The target was a bacterial polymerase nucleotidyl transferase domain-containing protein, or one domain of it: MVSNKNDIIMFLQTHKDEMAQRFGVVSVGLFGSYARGEAREDSDIDIAIEIRSKKKSLGNFLGIRRYLEQQLGKTVDLGIESTLKPLAREMVAKEIIHV

The starting design was a helical minibinder of 80 residues: SRAWYLVTAVTLAAEDMGDDDEDTQKLLKKLQISKKARELFKKIYKRLMKENPDEEAVAKQAFKELLKEFKKWLKKNPNQ

In silico complex, binder last:
């Protein structure tokens, strides 16, 4: 079970190639309270991804979220960067840590 | 948490079903800016998961129910 920003970043870095191969993930980053160093024990892990367009489907997206939650041992609030409105995208871009 | 995964799931469900009418687009925009809208979707999603724990089917059904509720709300609030 991960407990801080560095644990999450290390996991994402280590598994980036697997996520690309299995799910078509072309970018992944951490944002939110974990990225800011403000997370509590009950905080969700906020992760943003981008997926190759051929793999961008509801079923694949939900599969990625299940994979991340199972591996990290915490609730993951997963989003796709390209679905964000410009204002939300800018807010996320200020703090996101891409791996 | 802001429940980004629910907003993304609804967006993808709408795309998978080919649902791109004006009310659907308004709903998708509302979900990104309104905590109240996201909380309503979460309540519907949670209820449906208790009945049938199939996330993909539930996300699609929850979208349909949310859209129906949103259309009722638009009728009551025509300038919103």
């Amino acid at each position: 079970m991960v407990s801080n920003k560095n644990d999450i970043i290390m996991f994402l870095q280590t598994h980036k190639d697997e996520m690309a191969q299995r799910f078509g993930v072309v970018s992944v980053g951490l944002f939110g309270s974990y990225a800011r160093g403000e997370a509590r024990e009950d905080s969700d892990i906020d992760i943003a991804i981008e997926i190759r367009s051929k793999k961008k489907s509801l079923g694949n997206f939900l599969g990625i979220r299940r994979y991340l939650e199972q591996q990290l041992g915490k609730t993951v609030d997963l989003g796709i960067e390209s679905t964000l409105k410009p204002l939300a995208r800018e807010m996320v871009a200020k703090e996101i840590i891409h791996v | 948490s802001r429940a980004w995964y629910l907003v993304t799931a609804v967006t993808l469900a709408a795309e998978d079903m080919g649902d791109d009418d004006e009310d659907t687009q308004k709903l998708l925009k509302k979900l990104q800016i309104s905590k109240k809208a996201r909380e309503l979707f979460k309540k519907i999603y949670k209820r449906l998961m208790k009945e049938n724990p199939d996330e993909e089917a539930v996300a699609k059904q929850a979208f349909k129910e949310l859209l129906k509720e949103f259309k009722k709300w638009l009728k009551k609030n025509p300038n919103q």

The site combined a strand, helices and neighbouring loops. The binder's first helix began against target strand residues Asp77 and Leu78, hydrogen bonding through its backbone, and laid Trp4, Tyr5, Thr8 and Leu12 across a largely apolar surface that included target Phe31, Leu58, Phe61, Ile80 and Leu84. Its second helix reached the loop at target Lys85, and its fourth met target Leu58, Arg65 and Arg66. All structures and binding outcomes here were predictions, with no experimental measurements behind them. Each mutant was made from the best design so far, called the template, and compared with it.

The E56N variant was predicted to bind the target worse and was dropped. Glu56, in the binder's fourth helix, had rested against target Leu58, whereas asparagine only grazed Leu58, Gly59 and Leu62. Glutamate has an extra methylene group, and the shorter side chain probably covered the leucine less well.

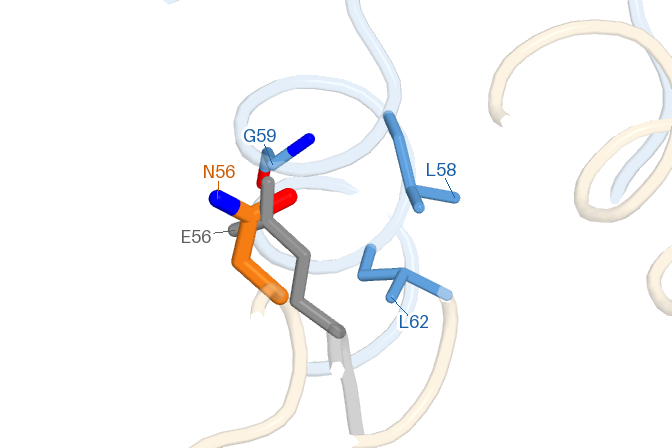
The E56N swap beside target Leu58, Gly59 and Leu62, with the old side chain gray, the new one orange and target residues blue. The close-ups each come from a single predicted structure, whose polar contacts are dashed; the text goes by what most predictions agree on, which may be fewer bonds.

When E56W was introduced into the template, predicted binding was greatly weakened. Tryptophan kept the contact with target Leu58, but binder Lys60 lost its own, and new contacts appeared from binder Thr11 to target Thr83 and from binder Gln25 to target Lys85. The bulky indole may have shifted how the binder sat. Simply reaching Leu58 was evidently not enough, and Glu56 stayed.

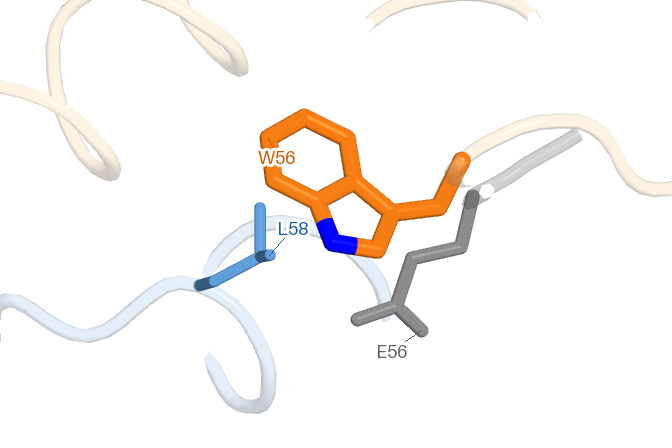
The E56W swap beside target Leu58, with the old binder superposed on the new pose.

For T11H, the computed verdict was essentially unchanged binding. Threonine and histidine alike, at this position in the binder's first helix, made only glancing contact with target Thr83, so the ring seemed to have little to work with. The swap was not kept.

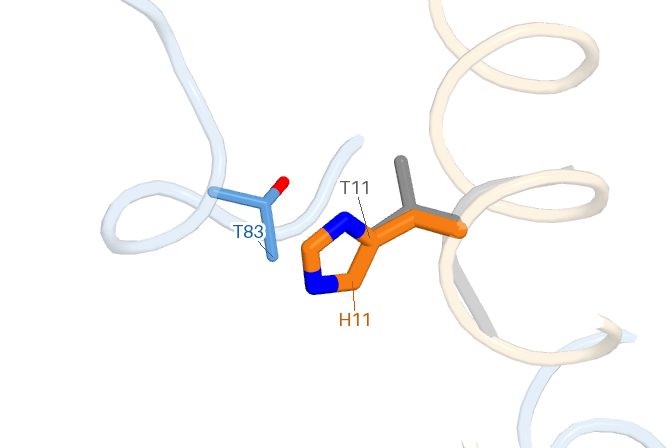
The T11H swap beside target Thr83.

The predicted change in binding for E55K was negligible. Binder Glu55 had formed salt bridges from the fourth helix to target Arg65 and Arg66; lysine gave these up and merely brushed target Leu62. The backbone bond from binder Ala3 to target Asp77 also went, while binder Ala9 and Leu12 gained packing against target Phe61 and Ile80, respectively. That packing may have compensated, or the ion pairs may have been worth little, as is common where water competes for them. The template kept its glutamate.

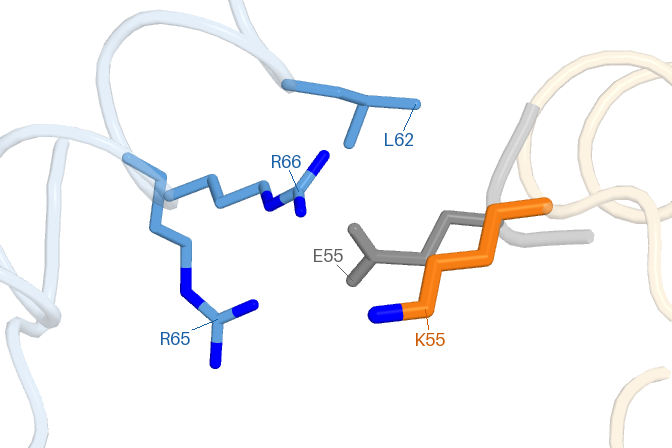
The E55K swap with target Leu62, Arg65 and Arg66.

Y5N yielded a binder expected to grip the target about as firmly as the template did. Tyr5, early in the first helix, had lain against target Phe61, Arg65 and Leu78. Asparagine instead leaned on target Asp77 and hydrogen bonded to the backbone of Val76 and Leu78. Both residues made the same main-chain bonds to Asp77 and Leu78. Polar contacts with the strand apparently made up for the lost ring, but with no net gain Tyr5 remained.

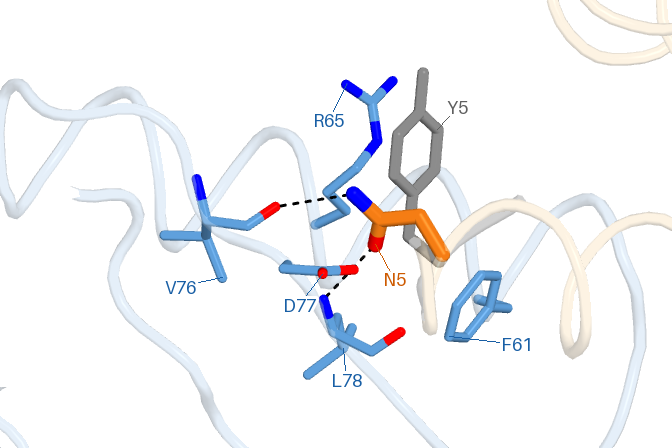
The Y5N swap among target Phe61, Arg65, Val76, Asp77 and Leu78.

The Q32M variant was set aside, its modelled binding being weaker. From the binder's second helix, Gln32 had hydrogen bonded to the backbone of target Thr83 and Lys85 and lain along Lys85. Methionine made an apolar contact with target Leu87 instead. Binder Trp4, Val7 and Leu12 all gained packing without rescuing the mutant, which suggested that this loop's exposed backbone was better served by an amide.

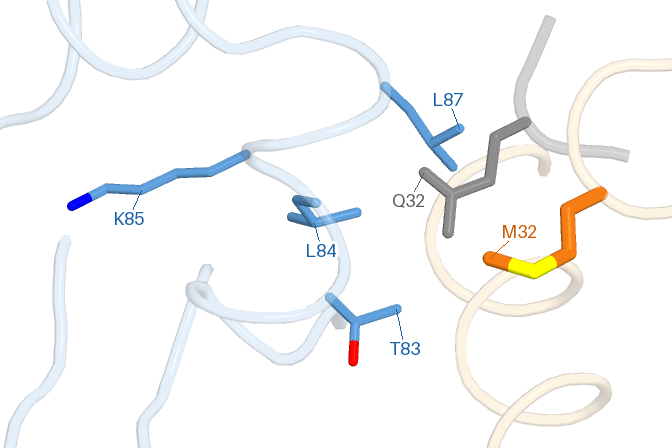
The Q32M swap near target Thr83, Leu84, Lys85 and Leu87.

When D16V was introduced, computed binding weakened. Asp16, in the binder's first helix, had only skimmed target Ser57 and Leu58, and valine made no lasting contact, so the contacts did not readily explain the loss. An aspartate can favorably face the amino end of a helix, such as the target helix beginning at Leu58, and valine is a poor helix former; either might have mattered. Asp16 was retained.

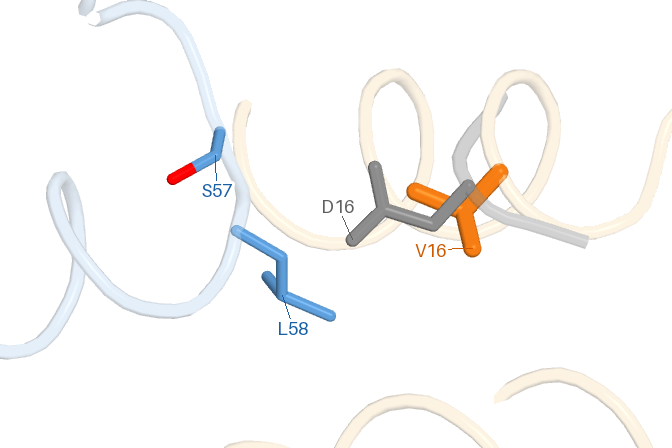
The D16V swap near target Ser57 and Leu58.

For L12R, the prediction was binding on a par with the template. Leu12, in the first helix, had nestled against target Lys56, Ser57, Leu58 and Phe61. Arginine kept the packing with Lys56 and Leu58 and added a hydrogen bond to the Lys56 backbone. Elsewhere, binder Tyr5 bonded to target Arg65, and binder Asp16 met target Leu58. The exchange appeared to be an even one, and leucine stayed.

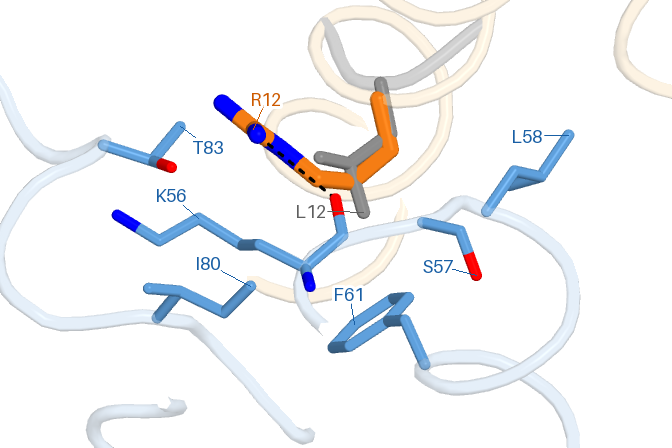
The L12R swap among target Lys56, Ser57, Leu58, Phe61, Ile80 and Thr83.

The predicted change for W4M together with Q25K was a large decrease in binding. Binder Trp4 had spanned target Phe31, Asp77, Leu84 and Ala88. Methionine reached Gly79 in place of Ala88, and the backbone bonds from binder positions 3 and 4 to target Asp77 disappeared, as did packing by binder Gln32 and Glu56. Position 25, in the second helix, had no stable contact before or after. Losing the broad, rigid indole was thus the likelier cause, although the swaps were not tested apart. Neither was kept.

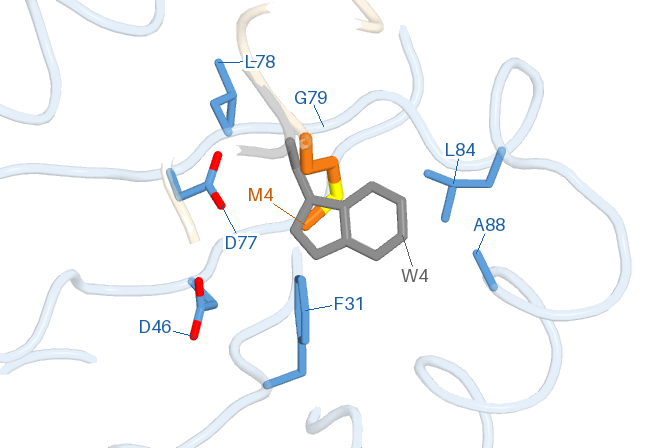
The W4M swap with target residues including Phe31, Asp77, Gly79, Leu84 and Ala88.

A13M yielded a binder predicted to hold the target less firmly. Ala13, in the first helix, had scarcely reached target Leu58. Methionine made full contact with it, but binder Leu12 and Glu56 lost theirs, and binder Gln32 no longer lay against target Lys85. The longer side chain seemed to crowd out neighbours that already covered the leucine, and the swap was discarded.

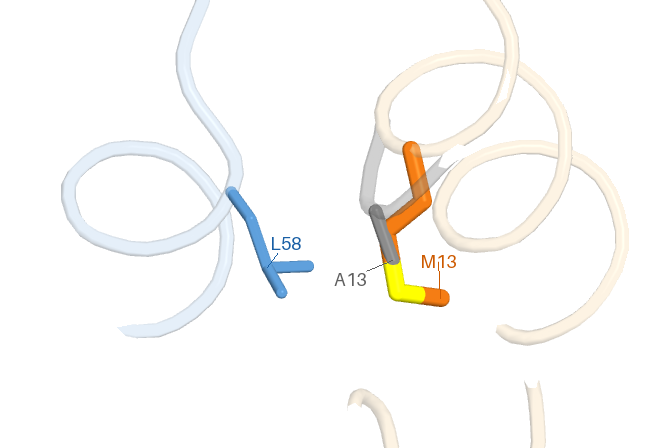
The A13M swap beside target Leu58.

The R2Q variant was predicted to bind better and became the new template. Arg2, in the binder's amino-terminal loop, had hardly touched target Asp77. Glutamine settled against that residue and hydrogen bonded to target Asp44 and Arg65, although binder Glu55 lost its salt bridge to Arg65. A neutral amide both donates and accepts hydrogen bonds, which probably suited this patch of mixed charge better than a cation did.

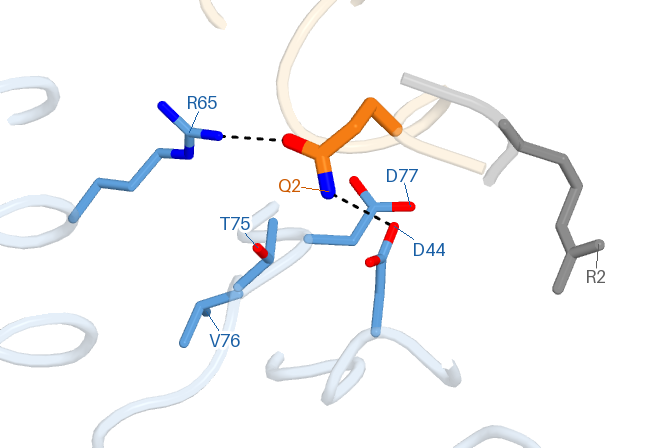
The R2Q swap with target Asp44, Arg65, Thr75, Val76 and Asp77, the old binder superposed on the new pose.

When Y5W was introduced into this template, modelled binding was weakened. Tryptophan preserved the tyrosine's main-chain bonds and its packing with target Phe61, Leu62 and Arg65, and spread onto Asp77 and Leu78. The salt bridge from binder Glu55 to Arg65 also returned. However, binder Gln2 lost its bonds to target Asp44 and Arg65, and binder Asp16 lost a bond it made in this template to the target Leu58 backbone. The larger ring may have won its extra surface at the expense of those polar contacts, and it was not adopted.

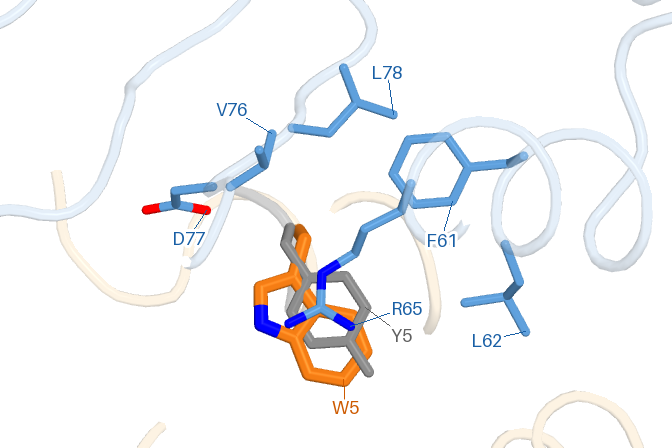
The Y5W swap among target Phe61, Leu62, Arg65, Val76, Asp77 and Leu78.

For W4F combined with T11N, the computed verdict was much weaker binding. Phenylalanine still met target Phe31, Asp77 and Leu84 but fell short of Ala88 and Val92, which Trp4 reached in this template. Asparagine gave up the contact that binder Thr11 now made with target Thr83. Binder Asp16, Gln32 and Glu56 also lost contacts, while binder Phe41 and Tyr45 came against target Leu62. The blame could not be divided, but a smaller residue at position 4 had again accompanied a large loss. Both swaps were rejected.

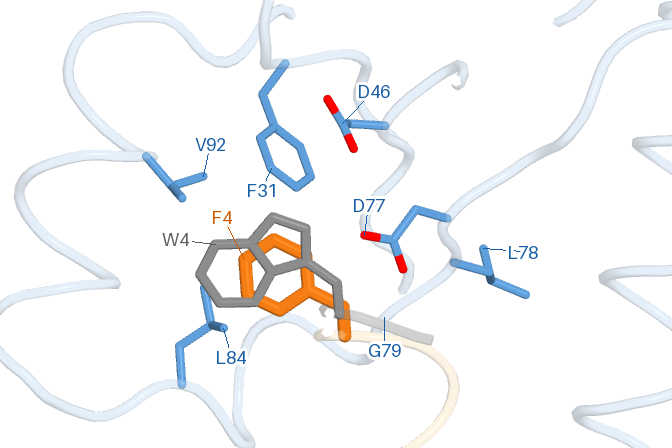
The W4F swap with target residues including Phe31, Asp77, Leu84 and Val92.

The predicted change for Y5F together with F41L was an increase in binding, and both swaps entered the template. Phe5 kept the tyrosine's contacts with target Phe61, Leu62 and Arg65 and its main-chain bonds to the strand, so the hydroxyl seemed dispensable. Position 41, in the binder's third helix, had no persistent target contact as either residue. Binder Gln2 gained bonds to target Asp77 and the Val76 backbone, and binder Gln32 to the target Lys85 backbone, while binder Leu12 left target Ser57. The binder may have seated more snugly, through either swap or both.

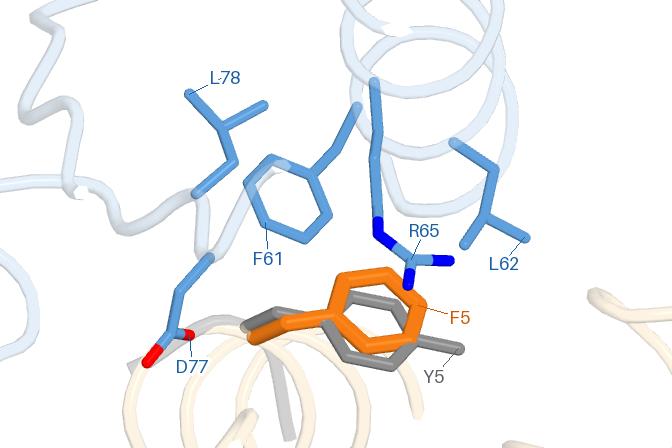
The Y5F swap among target Phe61, Leu62, Arg65, Asp77 and Leu78.

Q2S with F5I yielded a binder expected to grip far less firmly, and the template stood. Serine only brushed target Asp77, forfeiting the glutamine's bonds to Asp44, Arg65, Val76 and Asp77. Isoleucine lay against target Phe61, Arg65 and Leu78, but lost Leu62 and the backbone-to-backbone bond with Leu78. Binder Ala3 also let go of target Asp77. Serine was probably too short, and the branched isoleucine may have hindered close approach to the strand, though their shares were not separated.

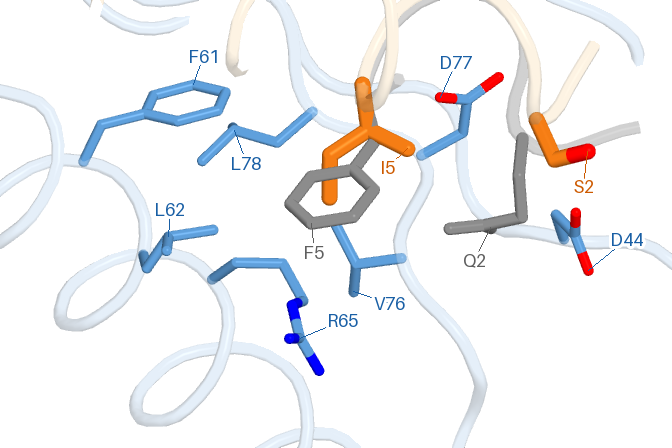
The Q2S and F5I swaps with target Asp44, Phe61, Leu62, Arg65, Val76, Asp77 and Leu78.

The A59I variant brought neither gain nor loss in predicted binding. In the binder's fourth helix, alanine and isoleucine both rested on target Leu58. Binder Ala9 and Asp16 picked up contacts with target Phe61 and Ser57, respectively, while binder Glu55 lost its salt bridge to target Arg66. A methyl group apparently sufficed here, and Ala59 stayed.

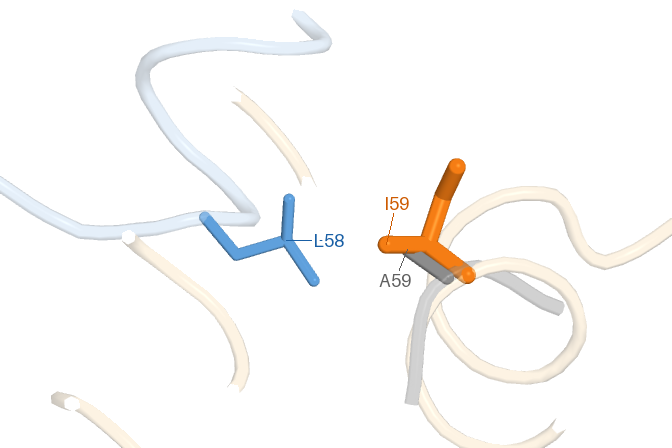
The A59I swap beside target Leu58.

The best design overall carried R2Q, Y5F and F41L, had a confidently modelled interface, and was predicted to bind far better than the start: SQAWFLVTAVTLAAEDMGDDDEDTQKLLKKLQISKKARELLKKIYKRLMKENPDEEAVAKQAFKELLKEFKKWLKKNPNQ

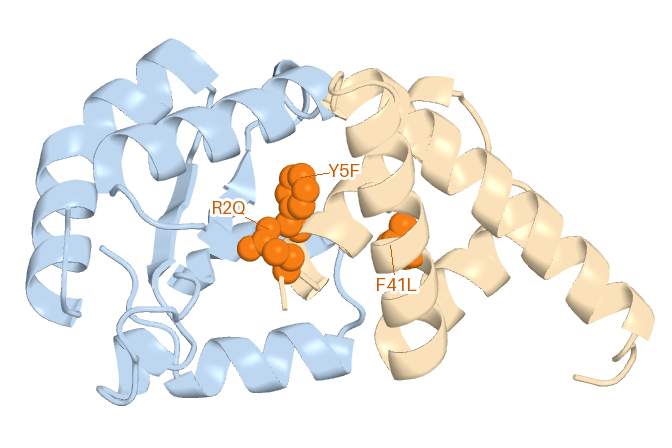
The final complex, with the target pale blue, the binder pale orange and the side chains changed by R2Q, Y5F and F41L as orange spheres.

The predictions favored a binder whose residues 2 to 5 were hydrogen bonded to the target strand at Val76, Asp77 and Leu78. They preferred glutamine at binder position 2, bridging target Asp44 and Arg65, and tryptophan at position 4, over target Phe31 and Leu84. At position 5, phenylalanine against target Phe61 and Leu62 did best, in company with binder Leu41, although asparagine had matched tyrosine. Farther along the binder, they favored keeping Asp16 and Glu56 beside target Leu58, and the amide of Gln32 against the backbone of target Thr83 and Lys85. Binder positions 11, 12, 55 and 59 each tolerated the swap tried there alone. The predictions disfavored extra bulk at positions 5, 13 and 56, a shorter side chain at 56, apolar replacements at 16 and 32, and the paired swaps that shrank Trp4 or put serine at 2 with isoleucine at 5. Throughout, added packing brought no predicted benefit when it displaced contacts already in place.